# Nanobody design review: a Coprobacillaceae transposase domain-containing protein

The target is a transposase domain-containing protein from Coprobacillaceae, possibly a single domain of it.

Target sequence: MFSNSINGAKASGAAYSIIESAKINGLKPYEYIEYILTRMTGNKLTADLLEKIMPWSEELPKNLYKNKKA

Starting nanobody, numbered sequentially: QVQLVESGGGSVQAGGSLRLSCVASGDTSIILQMGWFRQAPGKEREGVAALYTFVSYTYYADSVKGRFTVSLDNAKNTVYLQMNSLKPEDTALYYCAAGPLLSRDLLSPRNYDYWGQGTQVTVSA

A model of the two together, with the target as the first chain:
Amino acid sequence: MFSNSINGAKASGAAYSIIESAKINGLKPYEYIEYILTRMTGNKLTADLLEKIMPWSEELPKNLYKNKKA
Amino acid sequence: QVQLVESGGGSVQAGGSLRLSCVASGDTSIILQMGWFRQAPGKEREGVAALYTFVSYTYYADSVKGRFTVSLDNAKNTVYLQMNSLKPEDTALYYCAAGPLLSRDLLSPRNYDYWGQGTQVTVSA
Repeated sequence: MFSNSINGAKASGAAYSIIESAKINGLKPYEYIEYILTRMTGNKLTADLLEKIMPWSEELPKNLYKNKKA
Repeated sequence: QVQLVESGGGSVQAGGSLRLSCVASGDTSIILQMGWFRQAPGKEREGVAALYTFVSYTYYADSVKGRFTVSLDNAKNTVYLQMNSLKPEDTALYYCAAGPLLSRDLLSPRNYDYWGQGTQVTVSA
């Protein structure tokens, strides 16, 4: 359901809003969307998981950031 | 381009319950977060309860935890606020808010772009 949302997000305004939310946090938007969909596939969406995948999470892989400095 | 209309306000005695509804229309597919805010005379608007629209995550002000429940019916584009065990301190104009941008602080009014005109809740002692 939600794991199939990458196509639904592309077809809907939700994709636009997620992209803009990622941009505000300095993320590569498409890579971020793929990351969160992958993390949600086959997992129960708990509050702990949600906090880890939000655009402001410090646990996001560093390769998702546009201008990550060492 | 998003319109929000609240309903369900009214007068009730302390200890009573009310259920507020907020119907969203227009370009609702862009909305990623929604919430309820309230403003009593002479006070600042404050966040009450809010959620993200794409997941089961809700957040509440400490003053309403355990008494209020926010929920979303995506099929109807409607967010609800179930208010139980009402107190005179809950008397306020209640606003529905919605926004396209995700934010960490769901209870900050500045993080919301779209607002309804409000519905009055009055709780008598």

All structures and binding outcomes here are computed predictions, and none has been tested experimentally.

## 1. S103T

Predicted binding is unchanged by S103T in the binder's CDR3. Serine and threonine both only graze target W56, so the added methyl group appears to find little to engage.

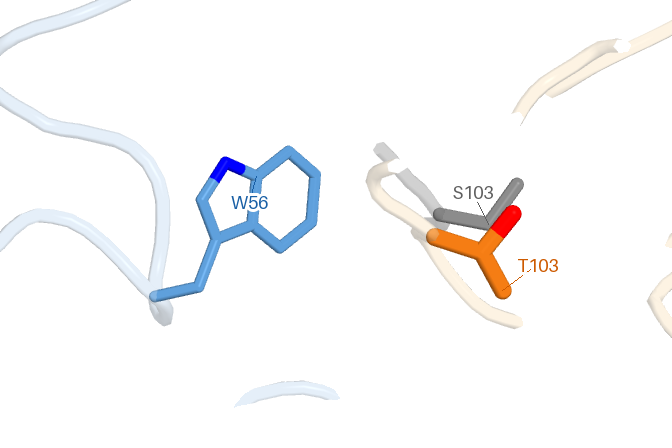
S103T beside target W56, with the old side chain gray, the new one orange and target residues blue. Only one of the repeated predictions is pictured each time, with dashes for its possible hydrogen bonds; the description keeps to bonds found in a majority of the models.

## 2. L32N, L102Y

The mutant combining L32N (CDR1) and L102Y (CDR3) is predicted to bind more weakly. N32 hydrogen-bonds to target S17 and S21 but gives up leucine's contact with A14. Y102 trades a backbone hydrogen bond to target S21, and packing against S21, M54, P55 and W56, for contact with I24. The binder shifts, making some new contacts but losing the backbone hydrogen bonds from its S29 and I30.

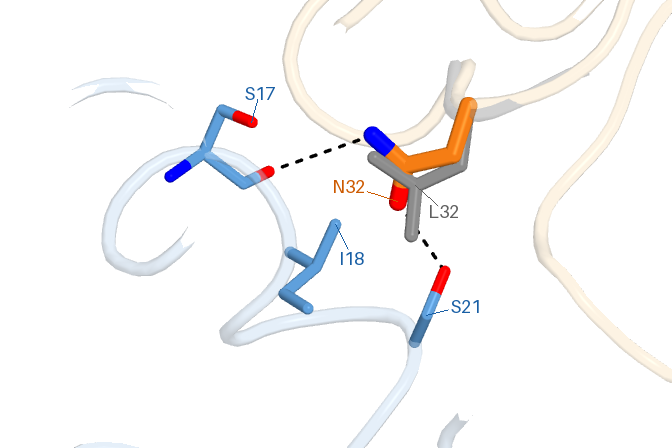
L32N with target S17, I18 and S21, the old binder overlaid on the new pose.

## 3. P100W, L102F

Together, P100W and L102F in CDR3 are disfavored by the calculation. P100 only brushes target S17 and S21, whereas L102 is well seated. The mutant cannot be placed reliably, so contacts do not reveal which mutation is responsible.

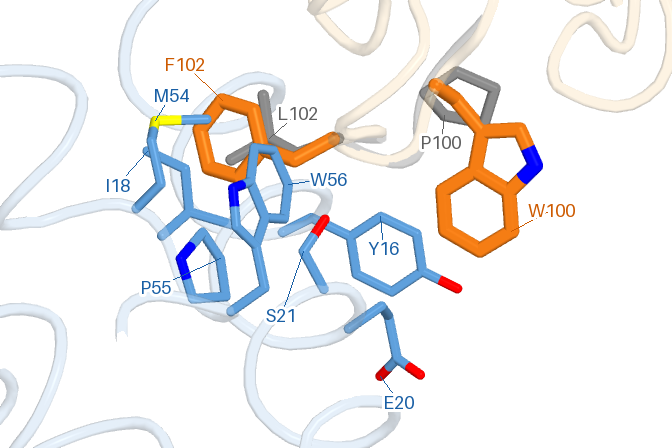
P100W and L102F among target Y16, E20, S21, M54, P55 and W56.

## 4. L32P, F54I, Y57F, P100F

With L32P, F54I, Y57F and P100F, which span all three CDRs, the nanobody is far less likely to bind, by the model. No dependable binding geometry emerges. Proline could distort CDR1 where L32 meets target A14, S17 and I18, but its effect is not isolated.

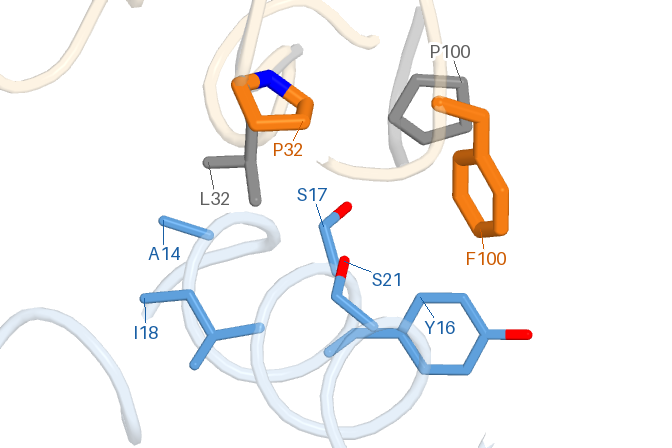
L32P and P100F near target A14, Y16, S17 and I18, overlaid on the parent's pose.

## 5. L102G

L102G alone is predicted to impair binding severely, and the binder's placement becomes uncertain. Glycine removes the side chain lying against target S21, M54, P55 and W56. Its flexibility may also loosen the backbone that hydrogen-bonds to S21.

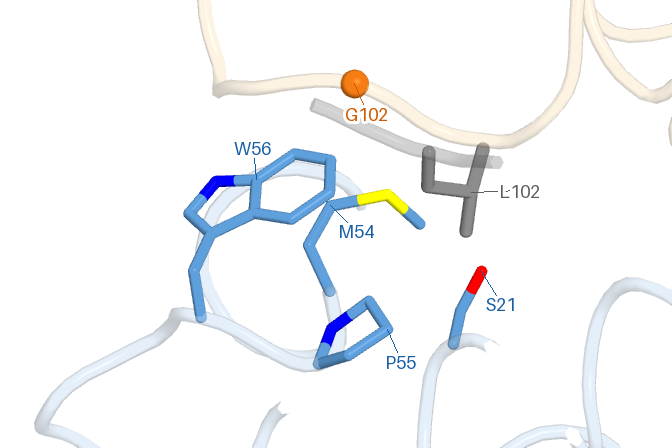
L102G facing target S21, M54, P55 and W56.

## 6. L102I

The calculation strongly disfavors L102I, again yielding no reliable complex. Isoleucine matches leucine in size and hydrophobicity but branches closer to the backbone. This suggests that the site beside target P55 and W56 selects for shape.

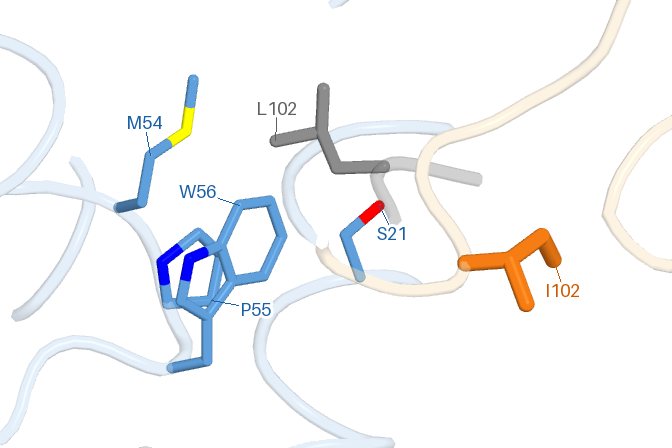
L102I with target S21, M54, P55 and W56, overlaid on the parent's pose.

## 7. P100W

Predicted binding is improved by P100W alone. Where proline made only glancing contact, tryptophan lies against Y16, S17 and E20 on the target helix and forms a backbone hydrogen bond to S17. The broad ring probably covers previously unused surface, and the result implicates L102F in mutant 3. This mutant becomes the parent sequence.

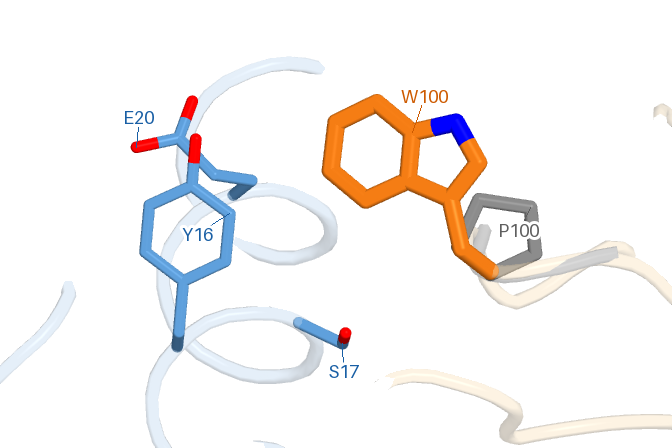
P100W against target Y16, S17 and E20.

## 8. S103T

On the new parent sequence, S103T again leaves predicted binding unchanged. Either side chain remains at the fringe of target W56, and serine stays.

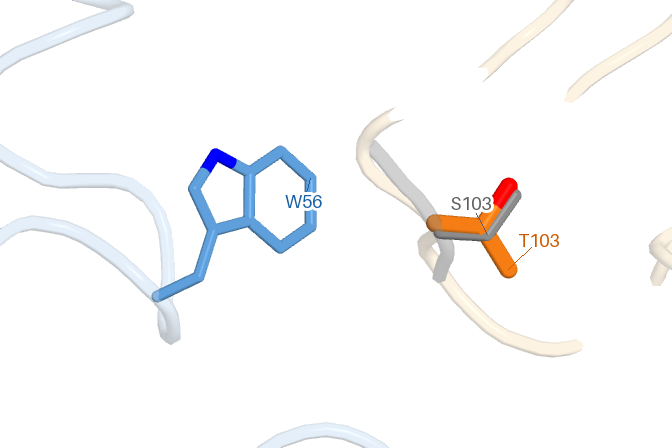
S103T next to target W56.

## 9. S103T, R104K

The calculation has no real preference for or against S103T with R104K. Lysine keeps arginine's packing against target W56 but loses its hydrogen bond to that residue's backbone, so the bond appears dispensable. Neither mutation is adopted here.

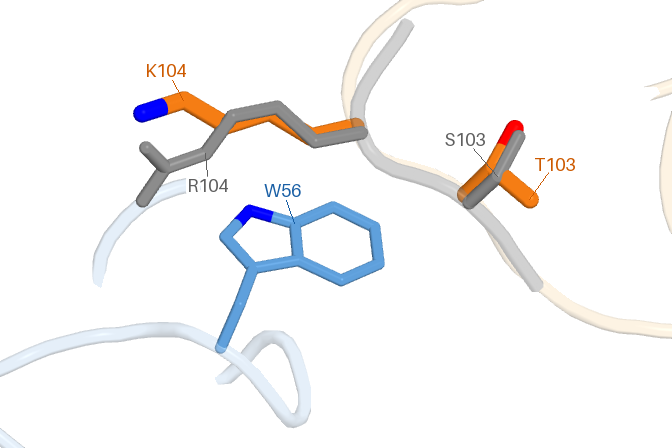
S103T and R104K alongside target W56.

## 10. L32F, S56G, S103A, R104Y

Predicted binding is sharply reduced by L32F, S56G, S103A and R104Y together. In the parent, binder S56 and S103 contribute little contact, while L32 meets the target helix and R104 meets target W56. The two new aromatic rings might fit poorly, but without a trustworthy model of the complex the cause stays open.

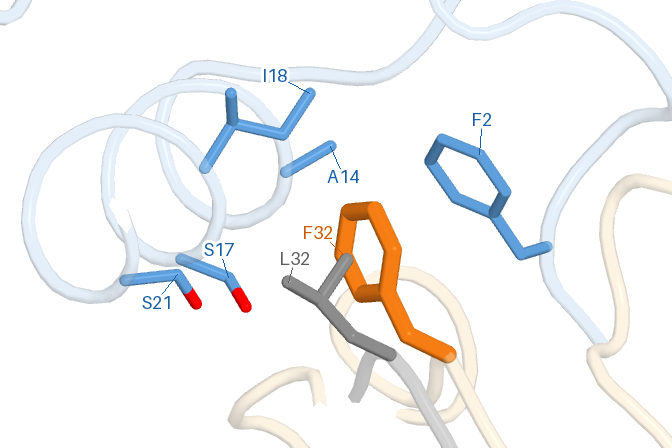
L32F near target F2, A14, S17, I18 and S21.

## 11. F54L, S56G, R104K, N111S

The combination of F54L and S56G in CDR2 with R104K and N111S in CDR3 is predicted to bind more tightly. Binder F54 only skimmed target F2, whereas L54 rests against A14. K104 still meets target W56, and G56 and S111 make no lasting contact.

Binder Y57 gains contact with target T46 and hydrogen bonds to the backbones of L45 and A47, although binder Y52 loses target W56 and L102 loses target M54. Better seating of CDR2 is a plausible explanation, but no single mutation can be credited. All four enter the parent sequence.

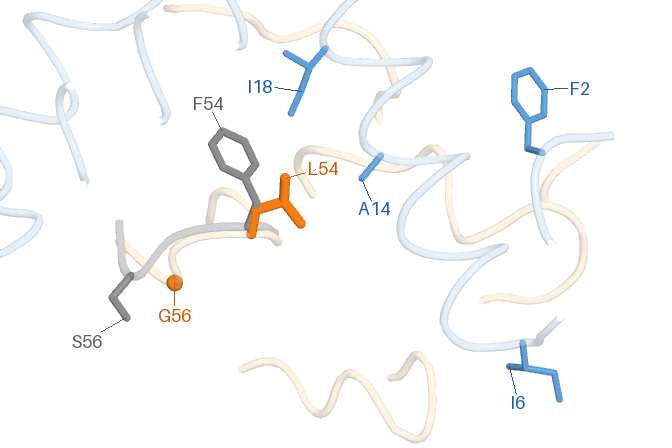
F54L and S56G with target F2, I6, A14 and I18.

## 12. S29A, I30L, L54M, K104W

Introducing S29A, I30L, L54M and K104W makes binding less likely, by the model. The contacts do not explain why. A29 keeps the backbone hydrogen bond to target A14, and L30 keeps its interactions while adding target Y16. The binder's new M54 and W104 still touch target A14 and W56, respectively.

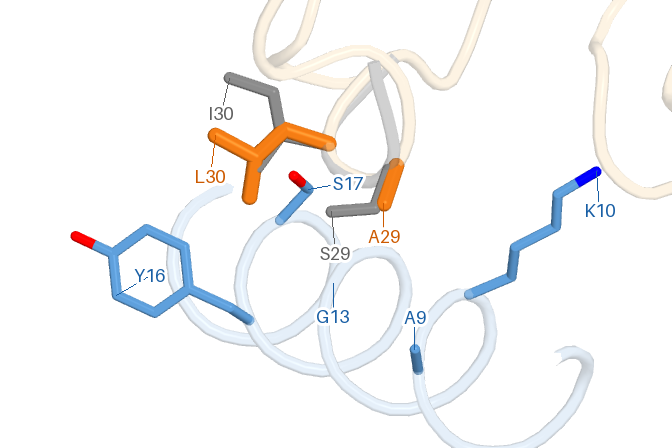
S29A and I30L near target A9, K10, G13, Y16 and S17.

## 13. W100D, L102V

W100D with L102V is strongly disfavored by the calculation, which finds no convincing placement. Aspartate removes the large ring and could put a negative charge near target E20. Valine shortens residue 102 and branches early, as isoleucine does. Either could account for the result.

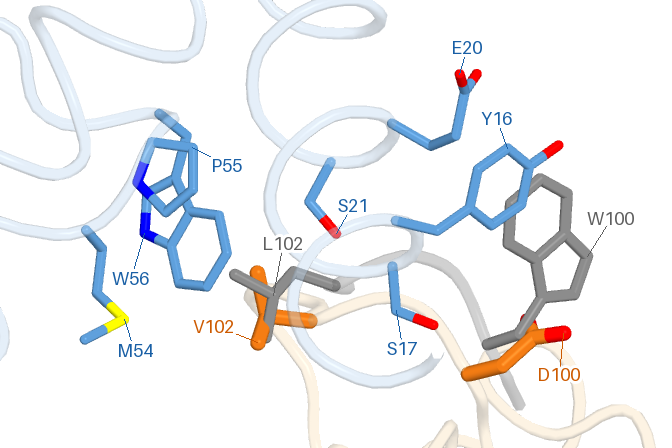
W100D and L102V among target Y16, S17, E20, S21, P55 and W56.

## 14. S29W, L32I

The CDR1 pair S29W and L32I is predicted to impair binding. W29 touches target G13 but loses the backbone-to-backbone hydrogen bond with A14, and I32 retains only S17 of leucine's three partners. Binder I30 also loses its packing against target G13, and W100 against S17. The bulky tryptophan may be displacing the loop, though it is not tested alone.

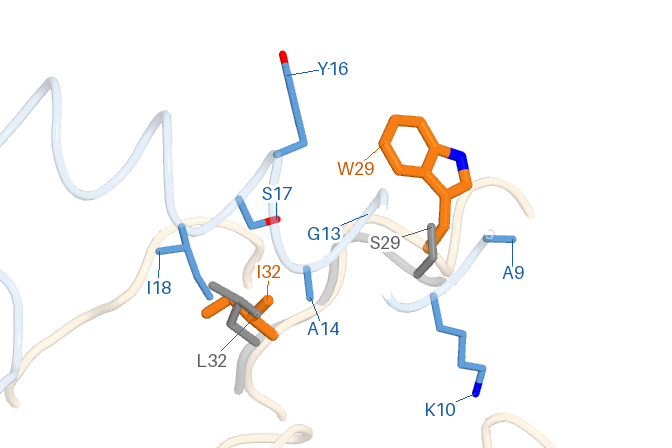
S29W and L32I along target G13, A14, Y16, S17 and I18.

## 15. L32V, Y57F

L32V together with Y57F is favored by the calculation. The smaller V32 only grazes target S17, while binder L54 picks up target I18, which L32 used to contact. F57 gives up tyrosine's two hydrogen bonds but packs against target L45 as well as T46, A47 and L50. Closer nonpolar packing by CDR2 may outweigh the losses, although the two mutations are not separated. Both join the parent sequence.

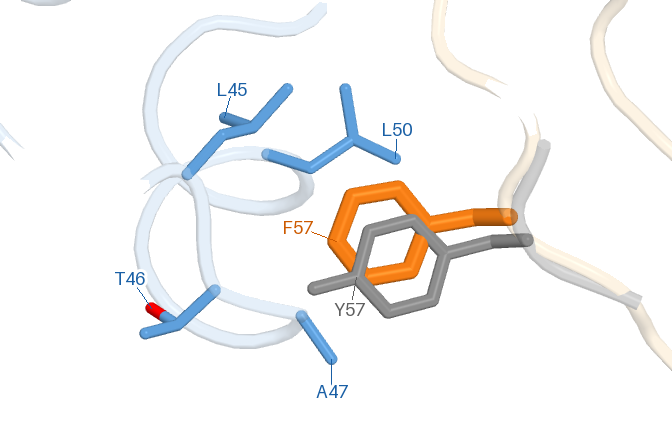
Y57F against target L45, T46, A47 and L50.

## 16. V32L, Y52F, F57K, S103V

The mutant carrying V32L, Y52F, F57K and S103V is predicted to bind much more weakly. L32 regains target A14 and S17, F52 keeps tyrosine's partners, and V103 stays peripheral. K57 loses target L45 and T46, while binder L54 loses target I18 and V55 loses target L50. Binder L101 does gain target S21. A charged side chain on the largely nonpolar patch around target L50 is a plausible, unisolated cause.

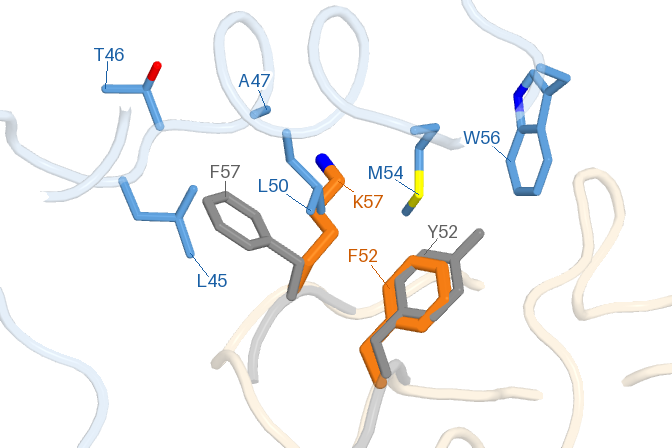
Y52F and F57K with target L45, T46, A47, L50, M54 and W56.

## 17. L101I

L101I in CDR3 makes no appreciable difference to predicted binding. Isoleucine keeps leucine's contacts with target E20 and I24 and adds S21. This position seems more tolerant of altered branching than neighboring 102. Leucine is retained.

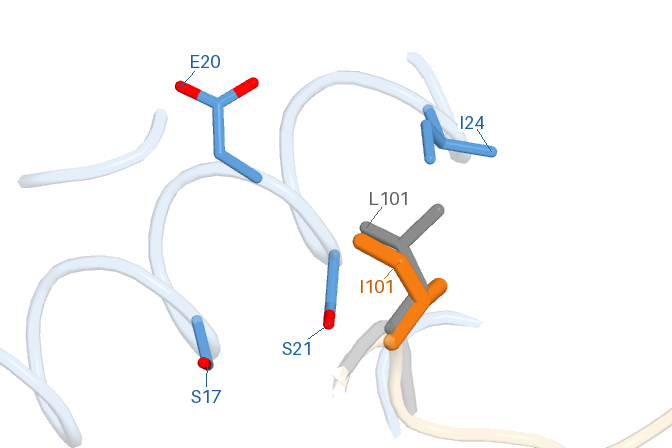
L101I beside target S17, E20, S21 and I24.

## What the predictions favor against this target

Mutant 15 is the best design overall, carrying L32V, F54L, S56G, Y57F, P100W, R104K and N111S. Its interface is modelled with confidence, and its predicted binding is far better than that of the starting nanobody.

Final sequence: QVQLVESGGGSVQAGGSLRLSCVASGDTSIIVQMGWFRQAPGKEREGVAALYTLVGFTYYADSVKGRFTVSLDNAKNTVYLQMNSLKPEDTALYYCAAGWLLSKDLLSPRSYDYWGQGTQVTVSA

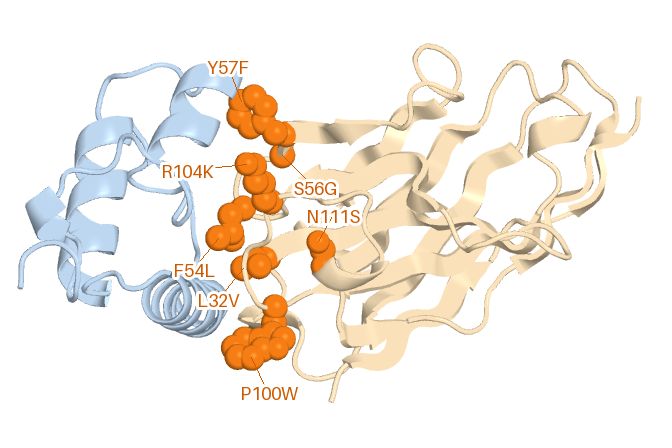
The final complex, with the target pale blue, the binder pale orange and side chains that differ from the start as orange spheres.

In CDR3, the predictions favor leucine at 102, against target S21, P55 and W56, and tryptophan at 100, against target Y16 and E20. Both also make backbone hydrogen bonds to the helix. Position 101 accepts leucine or isoleucine beside target I24, 103 accepts serine or threonine, and 104 accepts arginine or lysine against target W56.

In CDR2, the favored surface is largely nonpolar: binder Y52, V55 and F57 surround target L50, while L54 covers target A14 and I18. In CDR1, binder S29 and I30 supply backbone hydrogen bonds to target A14 and S17, and valine suffices at 32 alongside F57.

Above all, the predictions argue against replacing L102, since every mutant that does so is disfavored. On evidence from combined mutations only, they also discourage bulk at 29, lysine at 57 and aspartate at 100.